Biochemist: What surface of the target does this nanobody cover?

Structural biologist: It lies across the edge of a beta sheet and the neighbouring loops and helix of a Fusobacterium protein, the dinitrogenase iron-molybdenum cofactor biosynthesis domain-containing protein. All structures and effects on binding here come from prediction, not laboratory measurement.

Biochemist: Here are the sequences, each numbered sequentially rather than by an antibody scheme.

Target: MKKVVAFPTRDGVNIEKHFGHSDKFFICVIENGVVSAQGITEELEKAHGAAAKLLKEKDVNVVITGHIASTVFEAIKNNGAEIIFGAEGNIEDAIKAYIQGTIVCKGKEEYVHHYTDHSHGECCKAK

Starting nanobody: QVQLQESGGGLVQPGGSLRLSCAASGTTFGDNTLGWYRQAPGKERELVASIFTSGRIVYAESVEGRFTISRDNVKNTLYLQMNSLKPEDTAMYYCRDFNTDSWGQGTQVTVSS

A model of the two together, with the target as the first chain:
């Protein structure tokens, strides 16, 4: 199964603690548990909806992030992407955890700001 | 104190090549996560390429297929081989060690005909 996974970043190495602080994405393509392609996107335009637009243009299926504003969360969900919350640290470690199925998803209430939400598929599979 | 020193910049014609080097003193790179950044006039510093502890390498889209990052732990040096250079690659290039949060002073690359 092919997954296009995006990590919000600024330094290209670490997941940004807050999605809104990122200015680019690390994107990898995972096919049958193997990373087949990877890269860093161009910097986000300073425009409303720029993040969700770029993620859709890159055919992103999964976003692995820390904290996120609920408006951005909803925009990414409207693209049809899965969202995993509460990730932090080195992107390489997160890729390994995602492939191994050991990535830890945190509570939506804590990590999606400004809104209450009942989404089921946006958090890690272990829920 | 950790110090990083870039070298190898210069003036080159479009289509040309340069090899940048970054030497460390006061530490060894070892398996540290390292990267190259660049800053064009009037722009913010942007990531060009990085190499992770595991040896995983990632490139910015704008340089994929043209640039190659590598390291030589015997010489304690990080490299950036830049091929098929374009005017838009003109910038000050910096190396960074993410484990020590250290930056070099930069080396200028100018691509013009």
């Amino acid at each position: 199964m092919k997954k296009v996974v995006a990590f919000p970043t600024r330094d290209g190495v670490n997941i940004e603690k807050h999605f809104g602080h990122s200015d680019k994405f690390f994107i990898c393509v995972i096919e049958n548990g193997v990373v087949s392609a990877q890269g860093i996107t161009e910097e986000l335009e300073k425009a409303h909806g720029a993040a969700a637009k770029l993620l859709k243009e890159k055919d992103v299926n999964v976003v692995i992030t820390g904290h996120i504003a609920s408006t951005v969360f909803e925009a990414i969900k409207n693209n049809g992407a899965e969202i995993i919350f509460g990730a932090e640290g080195n992107i390489e470690d997160a890729i390994k955890a995602y492939i191994q199925g050991t990535i830890v998803c945190k509570g939506k209430e804590e990590y999606v700001h400004h809104y209450t939400d009942h989404s089921h598929g946006e958090c890690c599979k272990a829920k | 104190q950790v110090q990083l020193q870039e070298s190898g910049g210069g003036l080159v014609q479009p289509g040309g090549s340069l090899r940048l080097s970054c030497a460390a003193s006061g530490t060894t790179f070892g398996d540290n996560t390292l990267g190259w950044y660049r800053q064009a006039p009037g722009k913010e510093r942007e990531l060009v390429a990085s190499i992770f502890t595991s040896g995983r390498i990632v490139y910015a889209e704008s340089v994929e297929g043209r640039f190659t990052i590598s390291r030589d732990n015997v010489k304690n040096t990080l490299y950036l081989q830049m091929n098929s250079l374009k005017p838009e690659d003109t910038a000050m290039y910096y190396c960074r060690d993410f484990n020590t949060d250290s930056w070099g002073q930069g080396t200028q690359v100018t691509v013009s005909s």

Each variant is compared with the parent, the best design so far. What does F98->Y do in the binder's CDR3?

Structural biologist: F98 rests against the target's loop residues D11 and V13. The mutation is expected to help. Tyrosine keeps that packing and adds a hydrogen bond to the backbone of D11, probably the source of the gain. This variant becomes the parent.

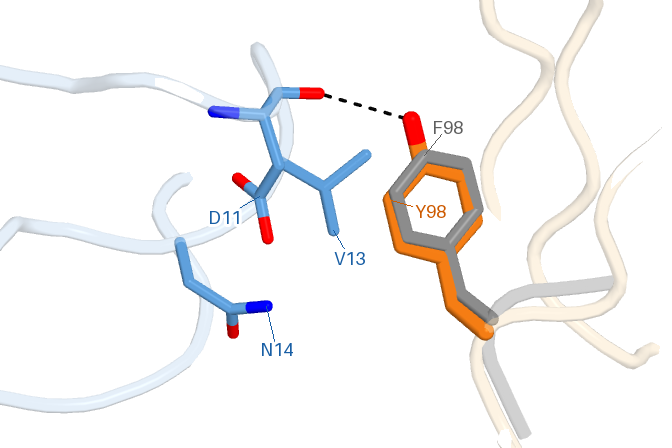
Close-up of F98->Y near target D11, V13 and N14, with the old side chain gray, the new one orange and target residues blue. Throughout, dashed lines are the polar contacts of just the one model drawn; the discussion ignores those that don't recur across predictions.

Biochemist: What about T33->R in CDR1?

Structural biologist: The binder's T33 packs against target V13. Arginine is expected to hurt badly. No reliable binding arrangement emerges, perhaps because a long, charged side chain cannot fit beside that valine.

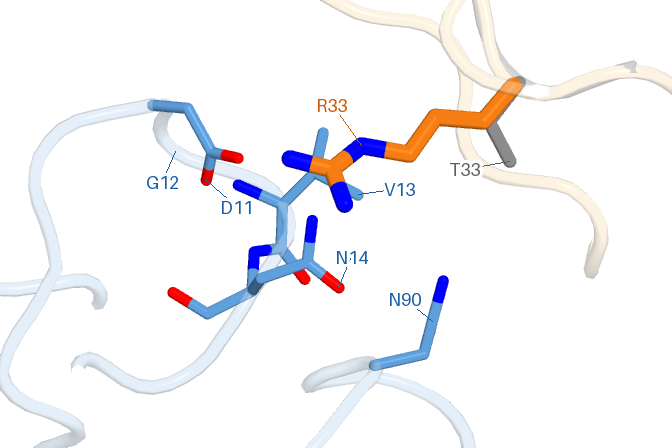
T33->R laid onto the parent's pose, with target D11, G12, V13, N14 and N90.

Biochemist: And R56->K in CDR2?

Structural biologist: R56 lies against target Q38 and E92, hydrogen bonding to the former and forming a salt bridge with the latter. Lysine is expected to hurt a great deal, and the complex becomes uncertain. Positive charge alone seems insufficient, and lysine may pack less well than arginine's flat end.

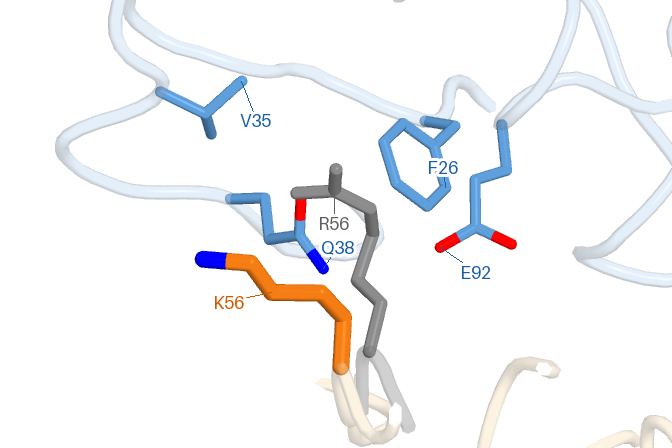
R56->K with target F26, V35, Q38 and E92.

Biochemist: How does F52->L fare, also in CDR2?

Structural biologist: F52 nestles among target V13, F26, N90 and E92. Leucine is expected to hurt severely, leaving no dependable pose. It is hydrophobic, but its shorter, branched shape probably cannot fill the ring's place.

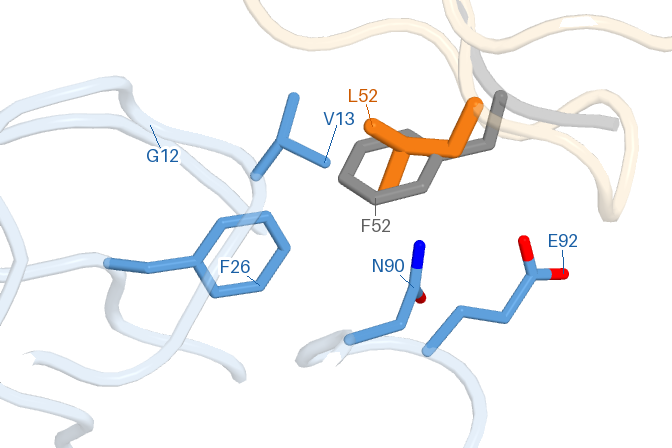
F52->L laid onto the parent's pose, with target G12, V13, F26, N90 and E92.

Biochemist: And F52->M?

Structural biologist: That replaces the same ring beside target V13 and F26, and it too is expected to hurt greatly. The placement is again uncertain, suggesting that a flexible chain is no substitute for a broad aromatic face.

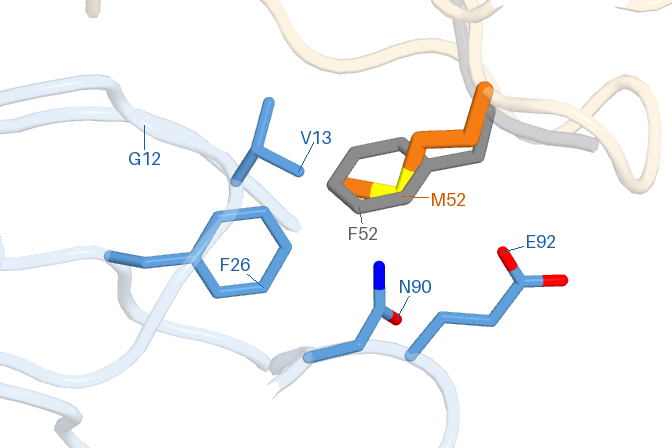
F52->M with target G12, V13, F26, N90 and E92.

Biochemist: What happens with F52->G?

Structural biologist: The side chain touching those target residues disappears entirely. This is expected to hurt heavily, with no convincing complex. Glycine presumably leaves a gap and may loosen the loop.

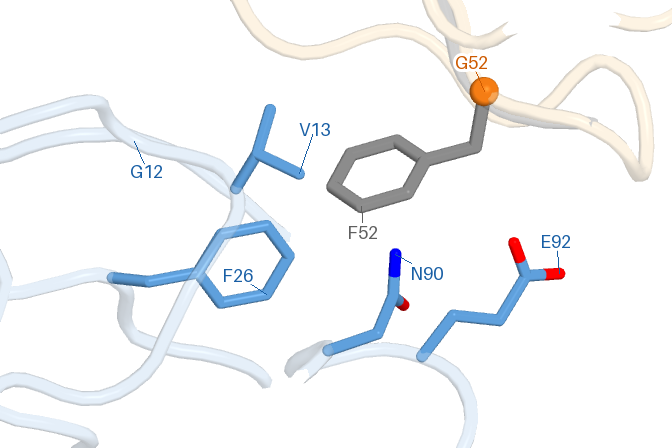
F52->G laid onto the parent's pose, with target G12, V13, F26, N90 and E92.

Biochemist: What about Y59->F in CDR2?

Structural biologist: Y59 makes a backbone-to-backbone hydrogen bond with target I40. The mutation is expected to make little difference. Phenylalanine keeps the bond, so the hydroxyl appears dispensable. The parent stays as it is.

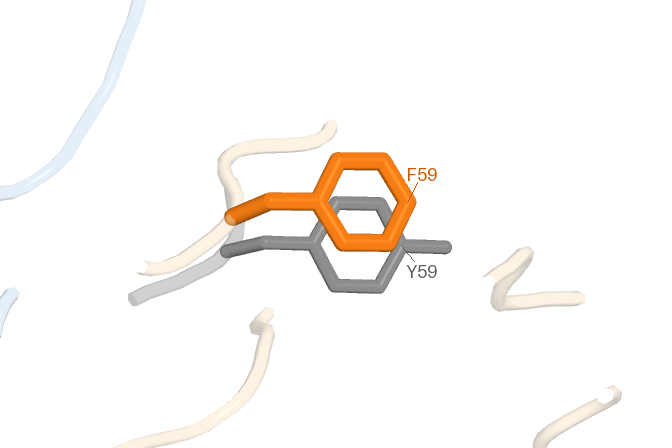
Y59->F, with no target residue near enough to draw.

Biochemist: And T33->F?

Structural biologist: This replaces the threonine against target V13 with a ring, which is expected to hurt sharply. No trustworthy pose remains. Since charged and hydrophobic replacements both fare poorly, size is the likely problem.

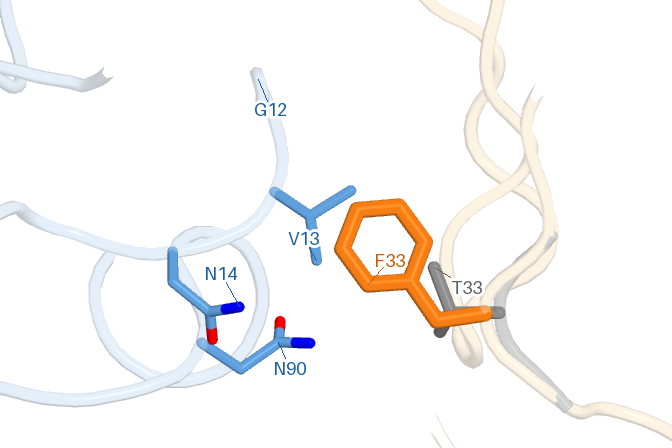
T33->F laid onto the parent's pose, with target G12, V13, N14 and N90.

Biochemist: What does Y59->H do?

Structural biologist: The tyrosine, again, meets target I40 only through its backbone. Histidine is expected to help, and it is carried forward. The backbone bond is unchanged, so the contacts do not explain the gain.

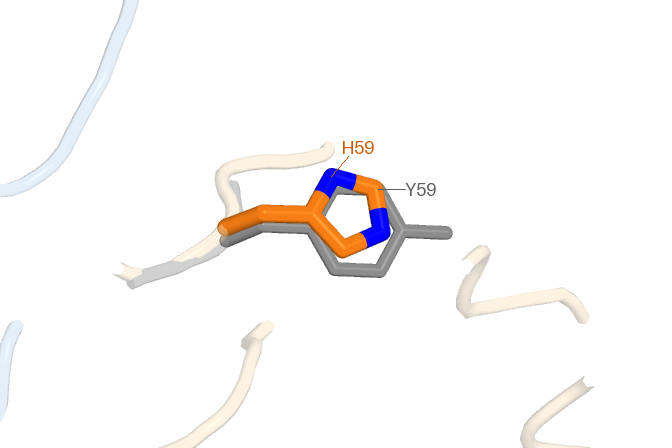
Y59->H, with no target residue near enough to draw.

Biochemist: On that parent, what about the reversal, Y98->F?

Structural biologist: Y98 packs against target D11 and V13 and hydrogen bonds to the D11 backbone. Reverting is expected to hurt greatly. Phenylalanine retains the packing but loses the bond. Elsewhere, binder L47 gains contact with target G12 and binder V58 with target Q38, while binder F52 loses touch with target N90 and binder R56 stops packing against target E92. The hydroxyl may therefore steady the whole interface.

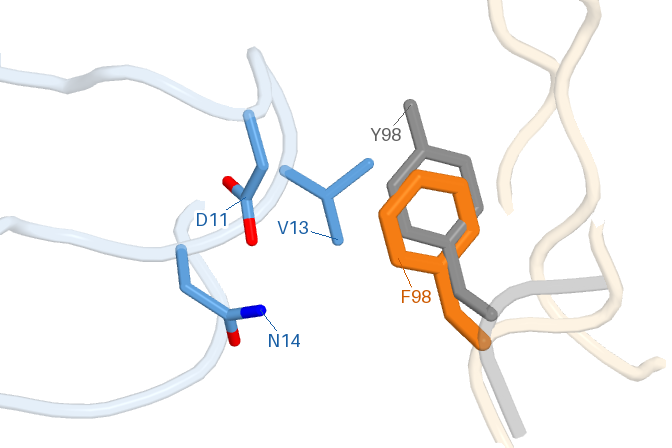
Y98->F with target D11, V13 and N14.

Biochemist: And R56->M?

Structural biologist: Here R56 touches target V35, Q38 and E92, with its hydrogen bond to Q38 and salt bridge to E92. Methionine is expected to help, and this variant becomes the parent. Both polar links go, but M56 packs against target F26, Q38, E92 and I95. Reaching the hydrophobic F26 and I95 plausibly outweighs the loss, which fits lysine's poor showing despite its charge.

Other contacts shift too. Binder T33 gains a hydrogen bond to target N90, binder H59 and E61 lose their backbone bonds to target I40, and E61 loses a salt bridge to target K58.

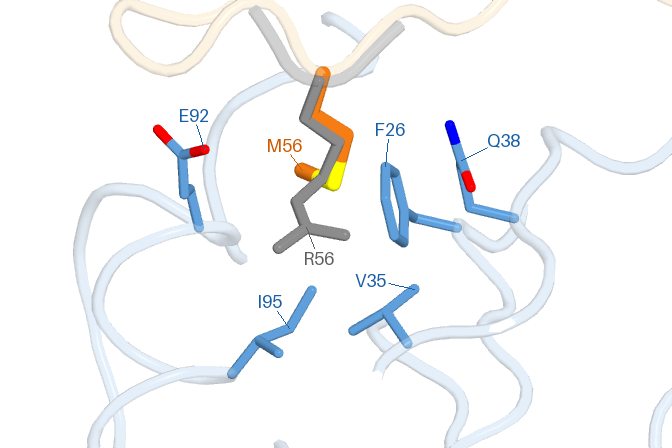
R56->M with target F26, V35, Q38, E92 and I95.

Biochemist: How does T33->R fare in this background?

Structural biologist: T33 now has the bond to target N90 as well as its contact with V13. Arginine is once more expected to hurt badly. The pose is unreliable, probably from the same crowding.

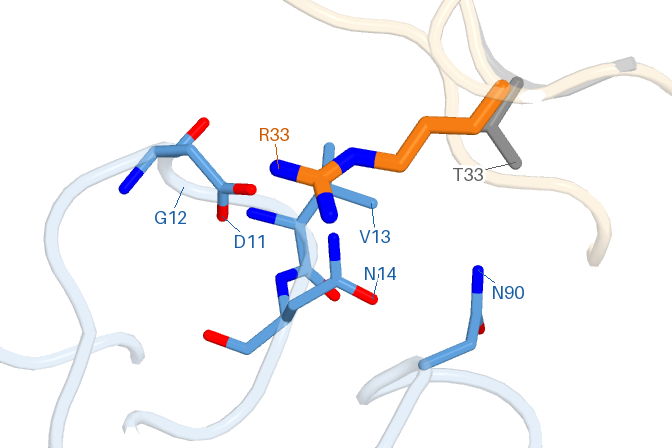
T33->R laid onto the M56 parent's pose, with target D11, G12, V13, N14 and N90.

Biochemist: What about S54->Y in CDR2?

Structural biologist: S54 hydrogen bonds to E92 on the target's helix. Tyrosine is expected to hurt severely, and the binder has no well-defined placement. Although tyrosine also has a hydroxyl, its ring probably holds that group too far out and crowds the helix.

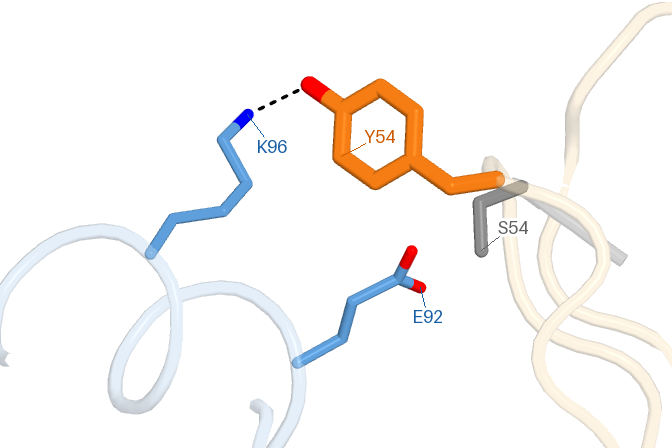
S54->Y with target E92 and K96.

Biochemist: And I57->H, in the same loop?

Structural biologist: I57 hydrogen bonds through its backbone to target Q38. The mutation is expected to help, and H57 joins the parent. The same bond persists with no new target contact. An effect on the loop's shape is possible, but the contacts give no explanation.

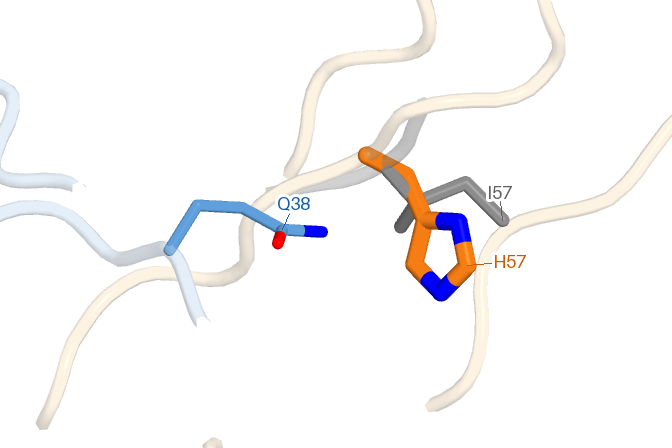
I57->H with target Q38.

Biochemist: With H57 in place, what does T33->R do?

Structural biologist: In this parent T33 simply rests against target V13. Again, arginine is expected to hurt greatly, with no credible pose. The apparent shortage of room persists across these backgrounds.

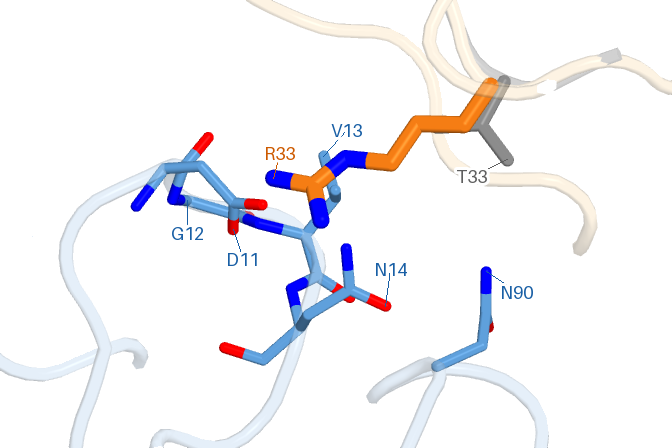
T33->R laid onto the H57 parent's pose, with target D11, G12, V13, N14 and N90.

Biochemist: What about R96->Y in CDR3?

Structural biologist: The binder's R96 only grazes target D11. Tyrosine is expected to hurt, and it makes no consistent contact with the target. Arginine may offer a loose attraction to the aspartate, or support its own loop.

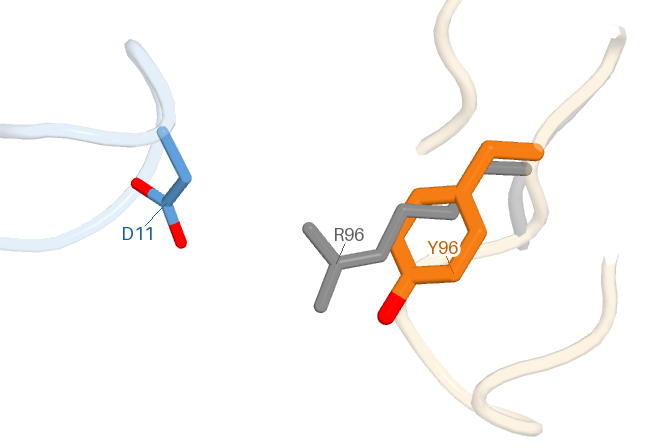
R96->Y with target D11.

Biochemist: And R96->F?

Structural biologist: It replaces the same arginine at the fringe of target D11, and is likewise expected to hurt. Phenylalanine finds no lasting contact either. Losing arginine thus seems to matter more than which ring replaces it.

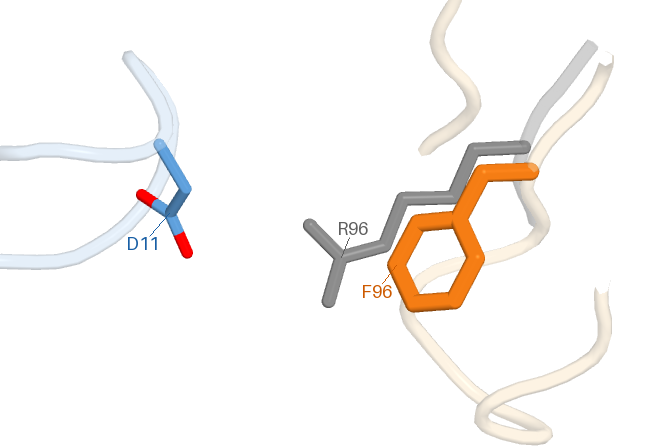
R96->F with target D11.

Biochemist: What does H57->T do?

Structural biologist: H57 holds the backbone hydrogen bond to target Q38. Threonine is expected to hurt. That bond survives, and binder E61 even regains its salt bridge to target K58, so the contacts do not account for the decline. Threonine and isoleucine both branch close to the backbone, which might suit this position less well than histidine's shape.

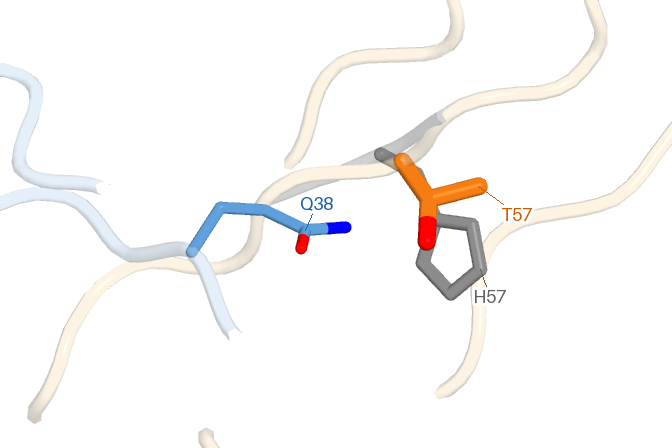
H57->T with target Q38.

Biochemist: Which design comes out best overall?

Structural biologist: The one carrying R56->M + I57->H + Y59->H + F98->Y. It is predicted to bind far better than the starting nanobody, and its interface is modelled with confidence.

Final nanobody: QVQLQESGGGLVQPGGSLRLSCAASGTTFGDNTLGWYRQAPGKERELVASIFTSGMHVHAESVEGRFTISRDNVKNTLYLQMNSLKPEDTAMYYCRDYNTDSWGQGTQVTVSS

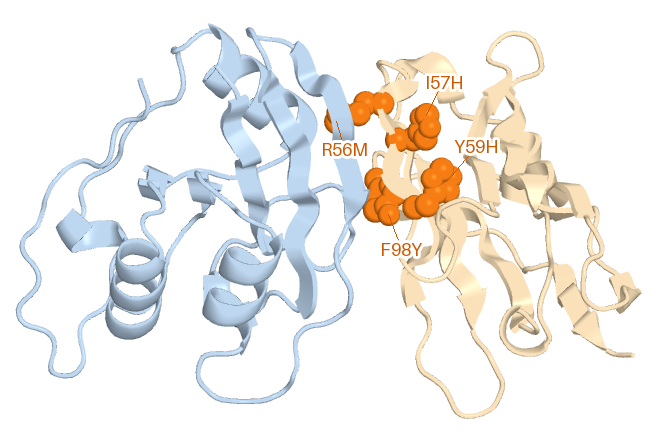
The whole final complex, with the target pale blue, the binder pale orange and side chains that differ from the start as orange spheres.

Biochemist: So what does this target want from a binder?

Structural biologist: The predictions favor shape-matched packing with well-placed hydrogen bonds. Binder position 52 wants phenylalanine against target V13 and F26, and position 98 wants tyrosine to reach the backbone of target D11. At binder 56, methionine against target F26 and I95 is preferred to a salt bridge with E92. Small side chains suit binder 33 and 54, with threonine beside target V13 and serine bonding to target E92.

Binder V58 and L47 also pack against the target's strand at I40, though no variant tests them. Histidine is favored at binder 57 and 59, for reasons the contacts leave open. The predictions argue against bulk at binder 33 or 54, leucine, methionine or glycine at 52, lysine at 56, threonine at 57, aromatic rings in place of R96, and removing the hydroxyl of Y98.